# Side-chain swaps in a nanobody against SsrA-binding protein

The target is SsrA-binding protein from the Microgenomates group.

Target sequence: MTRVLSKTKPILNKKASFNYNLLDKFEAGIVLTGNEIKQVRAGKVSLTDSYVIVRDGEAFLINAYVAPYEKAAETSADPRQSRKLLLNKREVDFLIGKLAGSNLTIVPTRLYFRRNYAKIQIALAAGKKKYDKREAIKKREEQREAEKLLRRAKLEAQKQSTN

Starting nanobody (both chains are numbered sequentially, without an antibody scheme): QVQLVESGGGMVQPGGSLRLSCAASGFTFSNYWMSWVRRAPGKGPEWVSDIDSNGGRTWYADSVKGRFTISRDNAKNTLYLQMNSLKPEDTALYYCARPPPGPNGGLGHWGQGTQVTVSS

Computed backbone of the complex, before any changes:
């Protein structure tokens, strides 16, 4: 049996492994407009500095760049608009549980086609560090504590809203 | 350099209203989801509301739903929180936030906050 897969090269988030220790990985669907699909097939996309947020039991890819399709009659598409990710409920619940009370985030690692459907690999990620000094460390520790509590509160609110 | 500056806080009686503003600079504001977060005295941070990049979707904590409205003006790089029917429980330091953590696992970017005090 021969199935012809898309020959489009995967789009890599090259800096993901530089910036993070990558943990559990998942394949998700990604909701794209027709114009965005064309641009992704053309490789006109960047995952640099993008990330994934879970809200109300749904996952969203934030700040990923997809170049505008110039031949579209309307150019209202925001090239960095949020895009919904398609994960099953078990995967979403796992992510919520892992993020609760932790200093983890979710980052995309690569975007590719599988049987003509756009797929994105995402990963739980812990930040790496190498740095300068006292001031930067002190400020980050204060910010990390506040965000850690904030993430926990957000995730708990999301769990309540998905009942 | 990302900067977020909150304003519009103050003292108000229960049942009153305030409108908070957040001026954003140092990044392309229209690319990012934005949040309001509050910290009451002696408590940790509490998420209040999110808004997506173009304002098409909004989310609220149950404690403020129906009373608070988040909005944004991408032409002015400004985030807003309209707070109606204020209660003493809403007393807190309110922060504007760009919520994703940086690559080092630290917090996203926060302003310095604006104080809201609700008391008779």
């Amino acid at each position: 049996m021969t199935r012809v897969l898309s020959k489009t090269k995967p789009i890599l988030n090259k800096k993901a492994s530089f910036n993070y220790n990558l943990l559990d990985k998942f394949e998700a669907g990604i909701v794209l407009t027709g114009n965005e699909i064309k641009q992704v097939r053309a490789g006109k996309v960047s995952l640099t500095d993008s990330y994934v947020i879970v809200r109300d039991g749904e996952a969203f890819l934030i700040n990923a760049y997809v170049a505008p399709y110039e031949k579209a009659a309307e150019t209202s598409a925001d090239p960095r608009q949020s895009r919904k990710l398609l994960l099953n409920k078990r995967e979403v619940d796992f992510l919520i549980g892992k993020l609760a009370g932790s200093n983890l985030t979710i980052v995309p690692t690569r975007l590719y086609f599988r049987r003509n459907y756009a797929k994105i690999q995402i990963a739980l990620a812990a930040g790496k560090k190498k740095y300068d000094k006292r001031e930067a460390i002190k400020k980050r520790e204060e910010q990390r504590e506040a965000e850690k509590l904030l993430r926990r509160a957000k995730l708990e609110a999301q769990k309540q809203s998905t009942n | 350099q990302v900067q977020l500056v909150e304003s519009g806080g103050g003292m108000v009686q229960p049942g009153g209203s305030l409108r908070l503003s957040c001026a954003a600079s140092g990044f392309t504001f229209s690319n990012y989801w934005m949040s309001w977060v509050r910290r009451a005295p002696g408590k940790g941070p509490e998420w209040v509301s999110d808004i997506d990049s173009n304002g098409g979707r909004t989310w609220y904590a149950d404690s403020v739903k129906g009373r608070f409205t988040i909005s944004r003006d991408n032409a002015k790089n400004t985030l807003y929180l309209q707070m109606n029917s204020l209660k003493p429980e809403d007393t807190a330091l309110y922060y504007c936030a760009r919520p994703p953590p940086g690559p080092n696992g630290g917090l996203g970017h926060w302003g310095q906050g604006t104080q809201v005090t609700v008391s008779s």

All structures and binding effects described here are predicted by computation, and none has been measured in a laboratory.

## p.Asp52Glu

The CDR2 swap p.Asp52Glu is predicted to boost binding over the starting design. Asp52 has no stable target contact, whereas glutamate, with the same charge and one more methylene, just reaches the target's Ser82. The extra length may help, although the nanobody also repositions, bringing its Leu107 against target Asn103. This mutant becomes the incumbent, the design on which further swaps are made and judged.

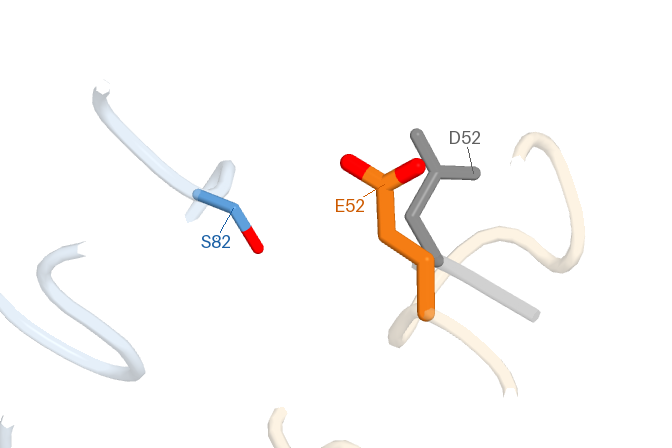
The p.Asp52Glu swap beside target Ser82, with the old side chain gray, the new one orange and the target blue. The close-ups each come from a single predicted structure, whose polar contacts are dashed; a bond that most other predictions lack is treated as absent in the text.

## p.Pro101His + p.Asn104His

In CDR3, p.Pro101His + p.Asn104His is predicted to be damaging. The backbone of Pro101 hydrogen-bonds to target Tyr20, but His101 only grazes target Arg55. Binder residue 104 moves from target Lys130 to Ser102, and the displaced nanobody loses its Leu107 contact. These losses may outweigh the new contacts, and neither swap is kept.

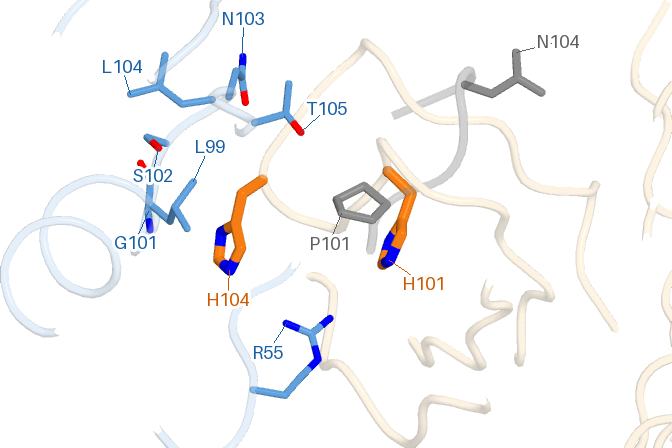
The p.Pro101His + p.Asn104His swaps, with target residues including Arg55, Ser102 and Asn103.

## p.Asn54Gly

The p.Asn54Gly swap in CDR2 is predicted to diminish binding. Neither residue holds a steady contact with the target, and the mutant even gains packing between its Pro99 and target Tyr51. The contacts do not explain the result, and the incumbent stands.

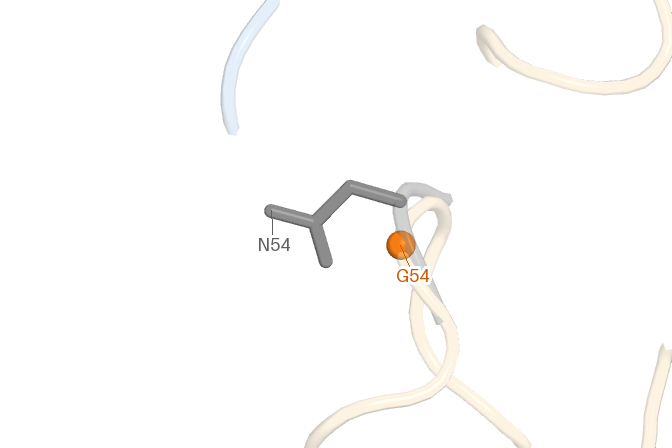
The p.Asn54Gly swap, with no target residue near enough to draw.

## p.Trp33Leu + p.Asn104Tyr

Combining p.Trp33Leu + p.Asn104Tyr is predicted to be advantageous. In CDR1, the large Trp33 lies against target Ile53, Phe60, Ile62 and Ser82 and hydrogen-bonds to that serine, while leucine keeps only the Ile62 contact. In CDR3, Tyr104 gives up the asparagine's contact with target Lys130. The binder's Tyr32 also leaves target Tyr51 and Asn63, and its Asp50 loses packing against target Arg55.

In exchange, the nanobody resettles and CDR2 engages: Ser53 hydrogen-bonds to target Asp78, Asn54 rests against the same aspartate, and Arg57 bonds to the backbone of target Ser82. A smaller residue 33 may let CDR2 approach, but the swaps are not tested separately. Both pass into the new incumbent.

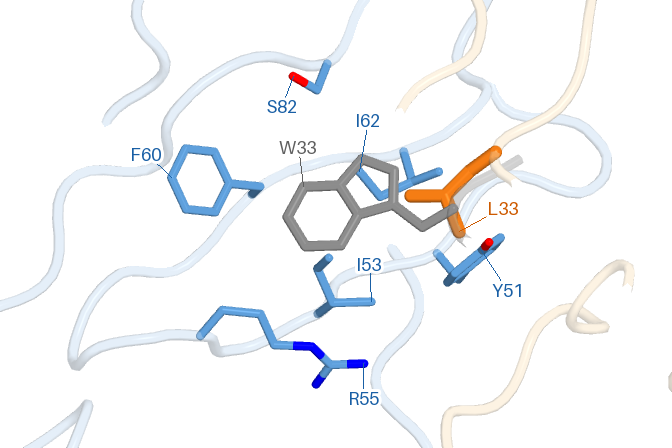
The p.Trp33Leu swap among target Tyr51, Ile53, Arg55, Phe60, Ile62 and Ser82.

## p.Pro101Gly + p.Leu107Ile

The CDR3 mutant p.Pro101Gly + p.Leu107Ile is predicted to diminish binding and is set aside. In the incumbent, Pro101 bonds through its backbone to target Tyr20 and sits against target Asp49 and Tyr51. As the binder moves, glycine merely brushes target Tyr51 and Thr105, while Ile107 finds target Lys139 where leucine had no lasting partner. That gain may not repay the lost proline contacts.

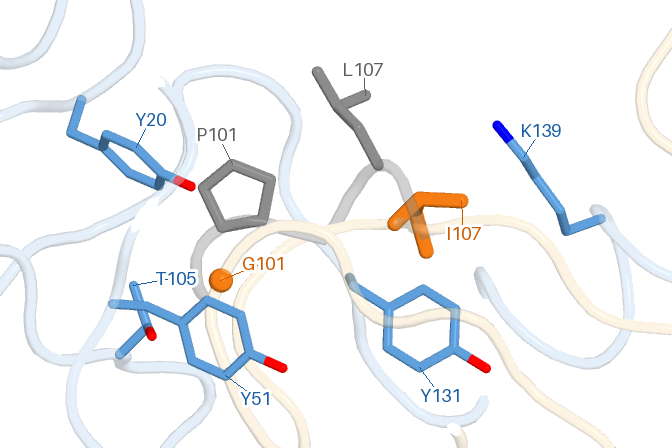
The p.Pro101Gly + p.Leu107Ile swaps near target Tyr20, Tyr51, Thr105 and Lys139, with the old binder overlaid on the new pose.

## p.Tyr104Arg

Introducing p.Tyr104Arg in CDR3 is predicted to be tolerated, with no clear change. Tyr104 has no settled partner, whereas arginine, in an adjusted pose, lies against target Tyr20 and forms a salt bridge with target Asp49. The cost of desolvating the charges and ordering a long side chain may cancel the gain. The incumbent keeps tyrosine.

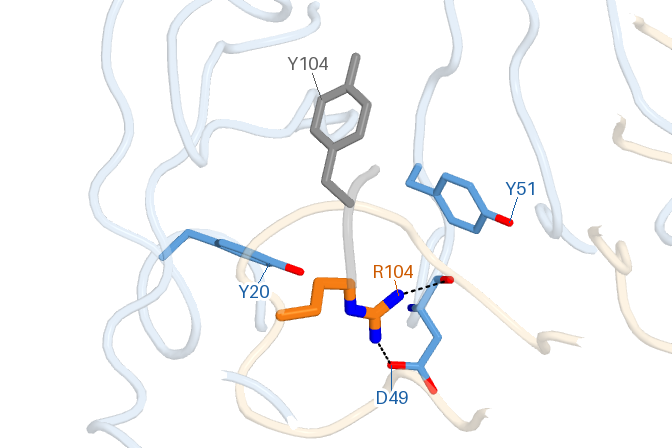
The p.Tyr104Arg swap near target Tyr20, Asp49 and Tyr51, with the old binder overlaid on the new pose.

## p.Asn54Ser + p.Pro103Leu

The pair p.Asn54Ser + p.Pro103Leu is predicted to be neutral. Although the nanobody moves, Ser54 in CDR2 preserves the asparagine's packing against target Asp78 and adds a backbone hydrogen bond to it. In CDR3, neither proline nor leucine at 103 engages the target consistently. The added bond brings no evident net benefit, and the incumbent is unchanged.

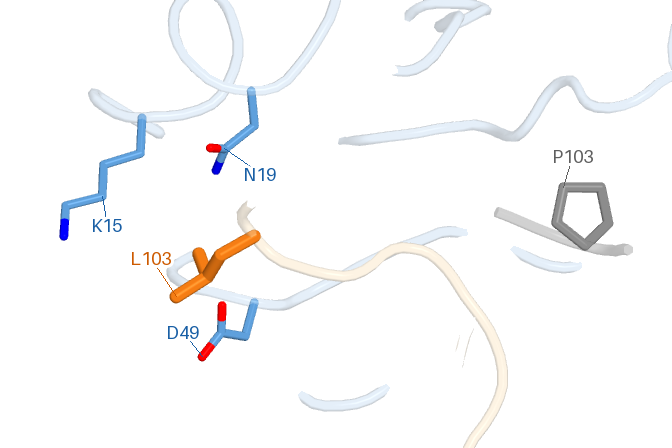
The p.Pro103Leu swap with target Lys15, Asn19 and Asp49, the old binder superimposed on the new pose.

## p.Glu52Arg + p.Pro101Ser

The mutant p.Glu52Arg + p.Pro101Ser is predicted to be severely damaging and is discarded. In the incumbent, Glu52 hydrogen-bonds to target Ser82, and Pro101 meets target Tyr20, Asp49 and Tyr51. The mutant cannot be placed reliably, so its contacts are unknown. Reversing a charge in CDR2, loosening CDR3, or both could be responsible.

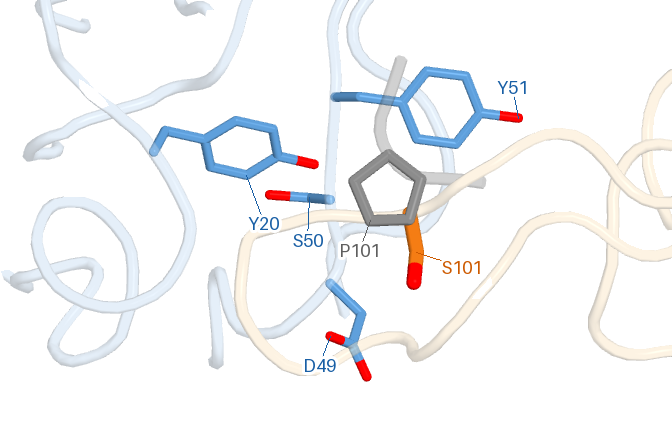
The p.Pro101Ser swap near target Tyr20, Asp49, Ser50 and Tyr51, with the mutant overlaid on the earlier pose.

## p.Asn54Gly + p.Gly108Lys

Together, p.Asn54Gly + p.Gly108Lys are predicted to boost binding, and both enter the incumbent. In the altered pose, Gly54 trades the asparagine's packing against target Asp78 for a backbone hydrogen bond, and neighbouring Ser53 gains a bond to the backbone of target Arg80. CDR3 position 108 has no stable contact before or after.

Gly54 alone was unfavorable earlier, before CDR2 had reached target Asp78. Its flexibility may pay only once the loop has a partner to fit against, though an indirect effect of Lys108 is also possible.

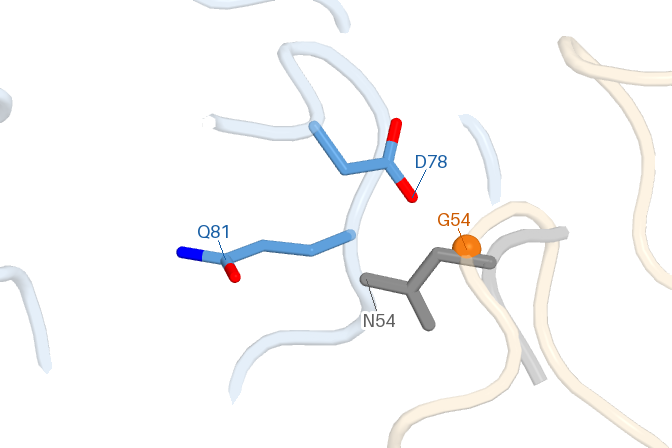
The p.Asn54Gly swap beside target Asp78 and Gln81.

## p.Asp50Gly

The single swap p.Asp50Gly is predicted to diminish binding sharply. Asp50 in CDR2 forms a salt bridge with Arg55 on a target strand. Glycine cannot supply that charge, and no dependable complex emerges for the mutant. This suggests that the ion pair anchors the interface, although glycine could also unsettle the binder's backbone. Aspartate stays.

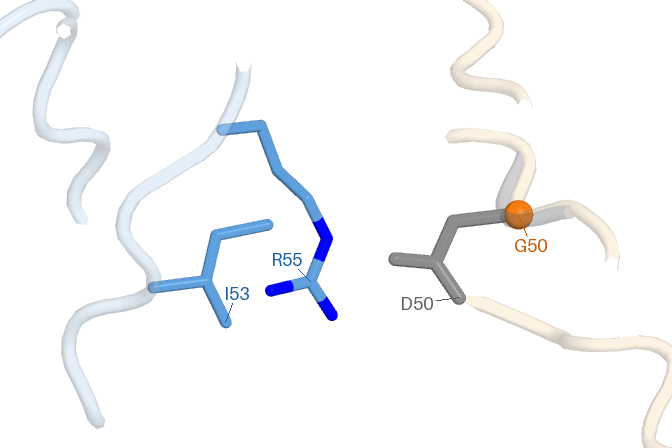
The p.Asp50Gly swap near target Ile53 and Arg55, with the mutant overlaid on the earlier pose.

## p.Pro101His + p.Pro103Asn

The CDR3 mutant p.Pro101His + p.Pro103Asn is predicted to be tolerated, without displacing the incumbent. As the nanobody reorients, His101 replaces the proline's backbone bond to target Tyr20 with another hydrogen bond to that residue, leans on target Tyr51 and bonds through its backbone to target Thr105. Asn103 of the binder abandons the proline's packing against target Tyr20, Ala126 and Gly127 for a bond to the backbone of target Leu104. Gains and losses appear to balance.

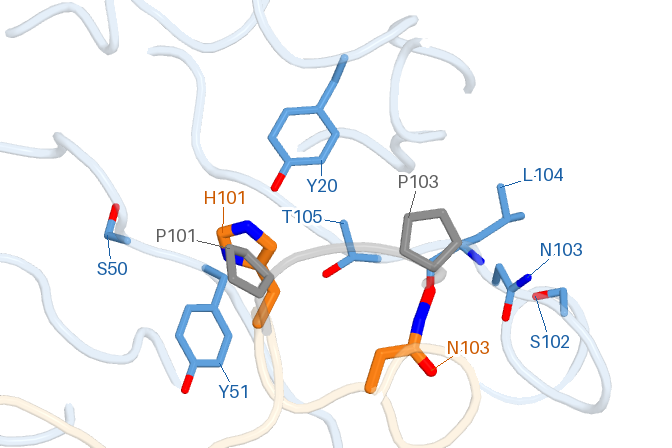
The p.Pro101His + p.Pro103Asn swaps near target Tyr20, Tyr51, Leu104 and Thr105, with the old binder overlaid on the new pose.

## p.Glu52Thr

In CDR2, p.Glu52Thr is predicted to be highly damaging. The incumbent's Glu52 hydrogen-bonds to both the backbone and the side chain of target Ser82, whereas threonine makes only glancing contact and the binder moves. Threonine is probably too short to reach these partners, which agrees with the earlier preference for glutamate over aspartate. Glu52 is retained.

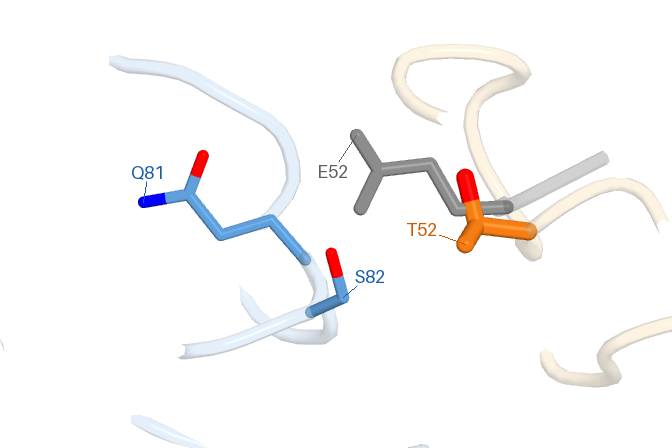
The p.Glu52Thr swap beside target Gln81 and Ser82.

## p.Leu33Ile + p.Tyr104Thr

The combination p.Leu33Ile + p.Tyr104Thr is predicted to diminish binding greatly and is dropped. Ile33 in CDR1 still meets target Ile62. In CDR3, Thr104 keeps the tyrosine's faint contact with target Gly127 and loses an equally faint one with Lys128. Such small differences do not account for the outcome. Isoleucine's branch next to the backbone may fit poorly, but this mutant does not isolate it.

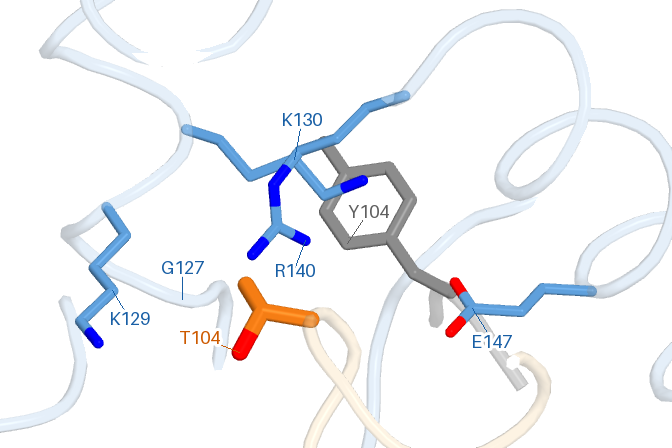
The p.Tyr104Thr swap with target residues including Gly127, Lys129 and Lys130, the old binder superimposed on the new pose.

## p.Gly102Leu + p.Tyr104Asp

Binding is predicted to be essentially unchanged by p.Gly102Leu + p.Tyr104Asp in CDR3. Gly102 skims target Tyr20 and Thr105, while Leu102 bonds to Tyr20 through its backbone. Asp104 only brushes target Lys128, as tyrosine did, and forms no salt bridge despite the complementary charge. Neither new side chain seems to find a firm partner, and the incumbent remains.

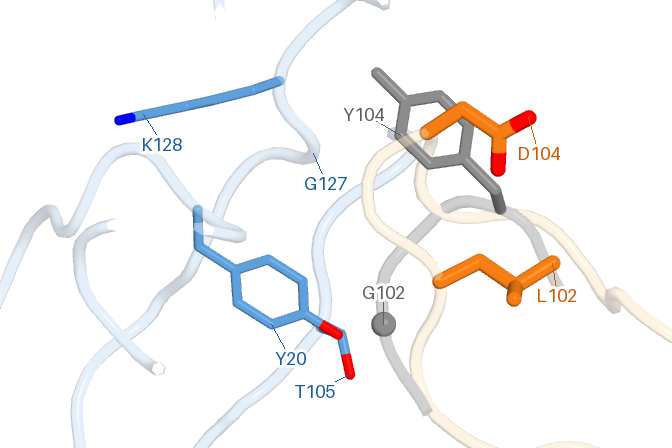
The p.Gly102Leu + p.Tyr104Asp swaps with target Tyr20, Thr105, Gly127 and Lys128.

## p.Arg57Asp

The charge reversal p.Arg57Asp is predicted to be strongly damaging. Arg57 in CDR2 lies against target Phe60 and hydrogen-bonds to the backbone and side chain of target Ser82. Aspartate keeps only a bond to the serine side chain. It is short and cannot donate a hydrogen bond to a backbone carbonyl, which probably explains the losses. The incumbent keeps arginine.

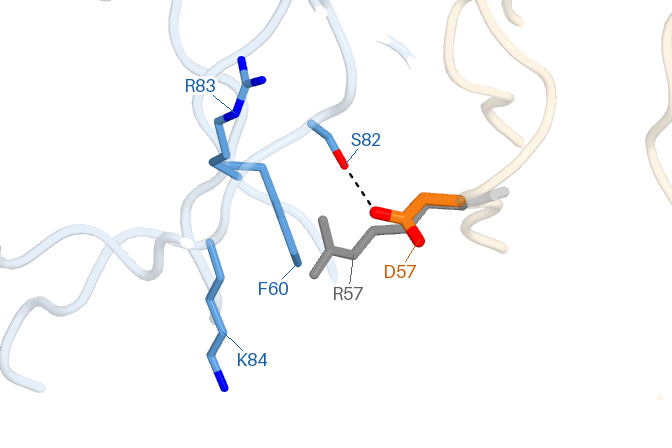
The p.Arg57Asp swap among target Phe60, Ser82, Arg83 and Lys84.

## p.Leu33Val

The CDR1 swap p.Leu33Val is predicted to diminish binding markedly, so leucine stays. Valine still touches target Ile62, and the repositioned binder adds packing between its Pro99 and target Tyr51, so no lost contact explains the drop. Valine does share isoleucine's β-branched shape, and the two results together suggest that this site prefers leucine's more distant branch point.

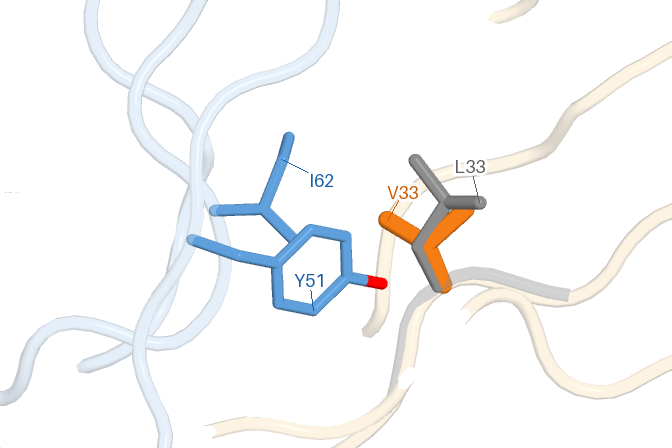
The p.Leu33Val swap near target Tyr51 and Ile62, with the old binder overlaid on the new pose.

## p.Glu52Leu + p.Arg57Phe

The CDR2 mutant p.Glu52Leu + p.Arg57Phe is predicted to be very damaging and is not carried forward. Glu52 and Arg57 both hydrogen-bond to target Ser82, which neither hydrophobic side chain can do. Phenylalanine might in principle take over the arginine's contact with target Phe60, but the mutant yields no trustworthy arrangement. Loss of the polar network is the likely cause.

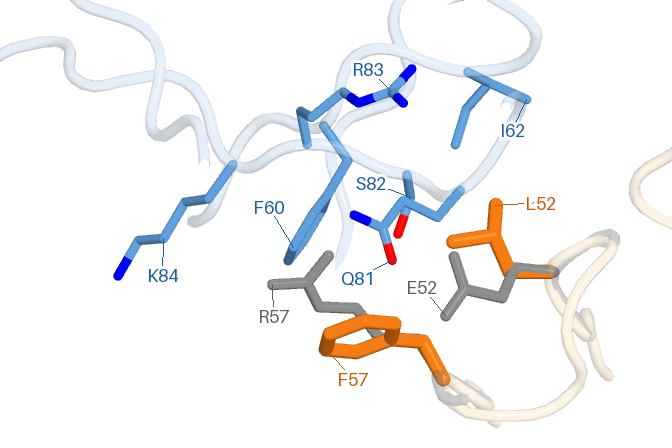
The p.Glu52Leu + p.Arg57Phe swaps near target Phe60, Ile62 and Gln81 to Lys84, with the mutant overlaid on the earlier pose.

## p.Pro103His

The CDR3 swap p.Pro103His is predicted to be tolerated, with little net effect. Pro103 nestles against target Tyr20, Ala126 and Gly127, whereas histidine, in a changed pose, lightly touches target Leu104 and Thr105. The proline's packing therefore seems dispensable, but the incumbent is not replaced.

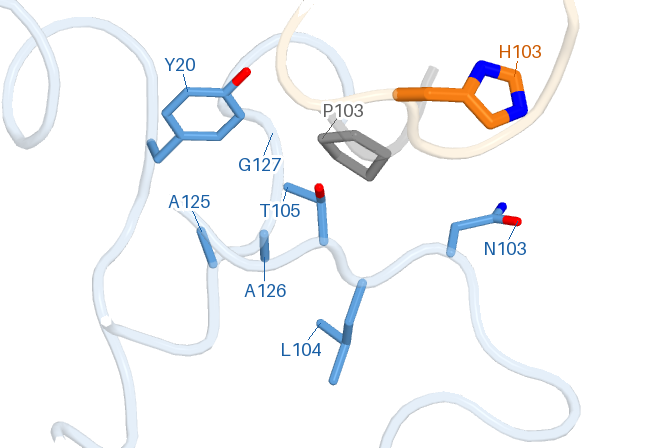
The p.Pro103His swap with target residues including Tyr20, Leu104, Thr105, Ala126 and Gly127.

## p.Trp33Leu + p.Asp52Glu + p.Asn54Gly + p.Asn104Tyr + p.Gly108Lys

The best design overall carries these five swaps. It is predicted to be far more favorable than the starting nanobody, and its interface is modelled with confidence.

Final sequence: QVQLVESGGGMVQPGGSLRLSCAASGFTFSNYLMSWVRRAPGKGPEWVSDIESGGGRTWYADSVKGRFTISRDNAKNTLYLQMNSLKPEDTALYYCARPPPGPYGGLKHWGQGTQVTVSS

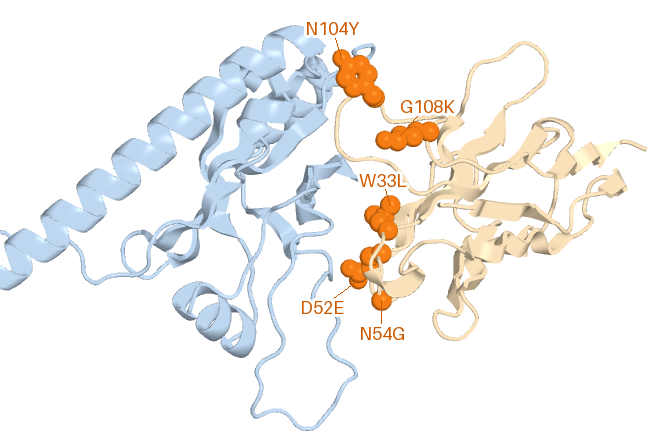
The whole final complex, with the target pale blue, the binder pale orange and the side chains that differ from the start as orange spheres.

## What the predictions favor

The predictions favor an interface carried mainly by CDR2. It calls for an acidic Asp50 opposite target Arg55, and for the long, charged Glu52 and Arg57 to hydrogen-bond with target Ser82. The small Ser53 and Gly54 fit against the target loop bearing Asp78 and Arg80, although glycine is favored only alongside other swaps. In CDR1, leucine at 33 suits target Ile62.

Several untested binder residues complete the modelled site. Trp59 covers target Ile53, Arg55 and Phe60, and Asn31 meets target Arg80. From the framework, Trp47 rests on target Arg55 and Lys65 pairs with target Asp56, which also lies near the like-charged binder Asp62.

CDR3 is more permissive, accepting varied residues at 102 to 104. Swaps at 101 are tolerated only in the mutant that keeps a bond to target Tyr20, though none is tested alone.

The predictions argue against removing the charge at 50, shortening residue 52, reversing the charge at 57, making both 52 and 57 hydrophobic, or placing a β-branched residue at 33. Preserving these positions appears to matter more than adding contacts in CDR3.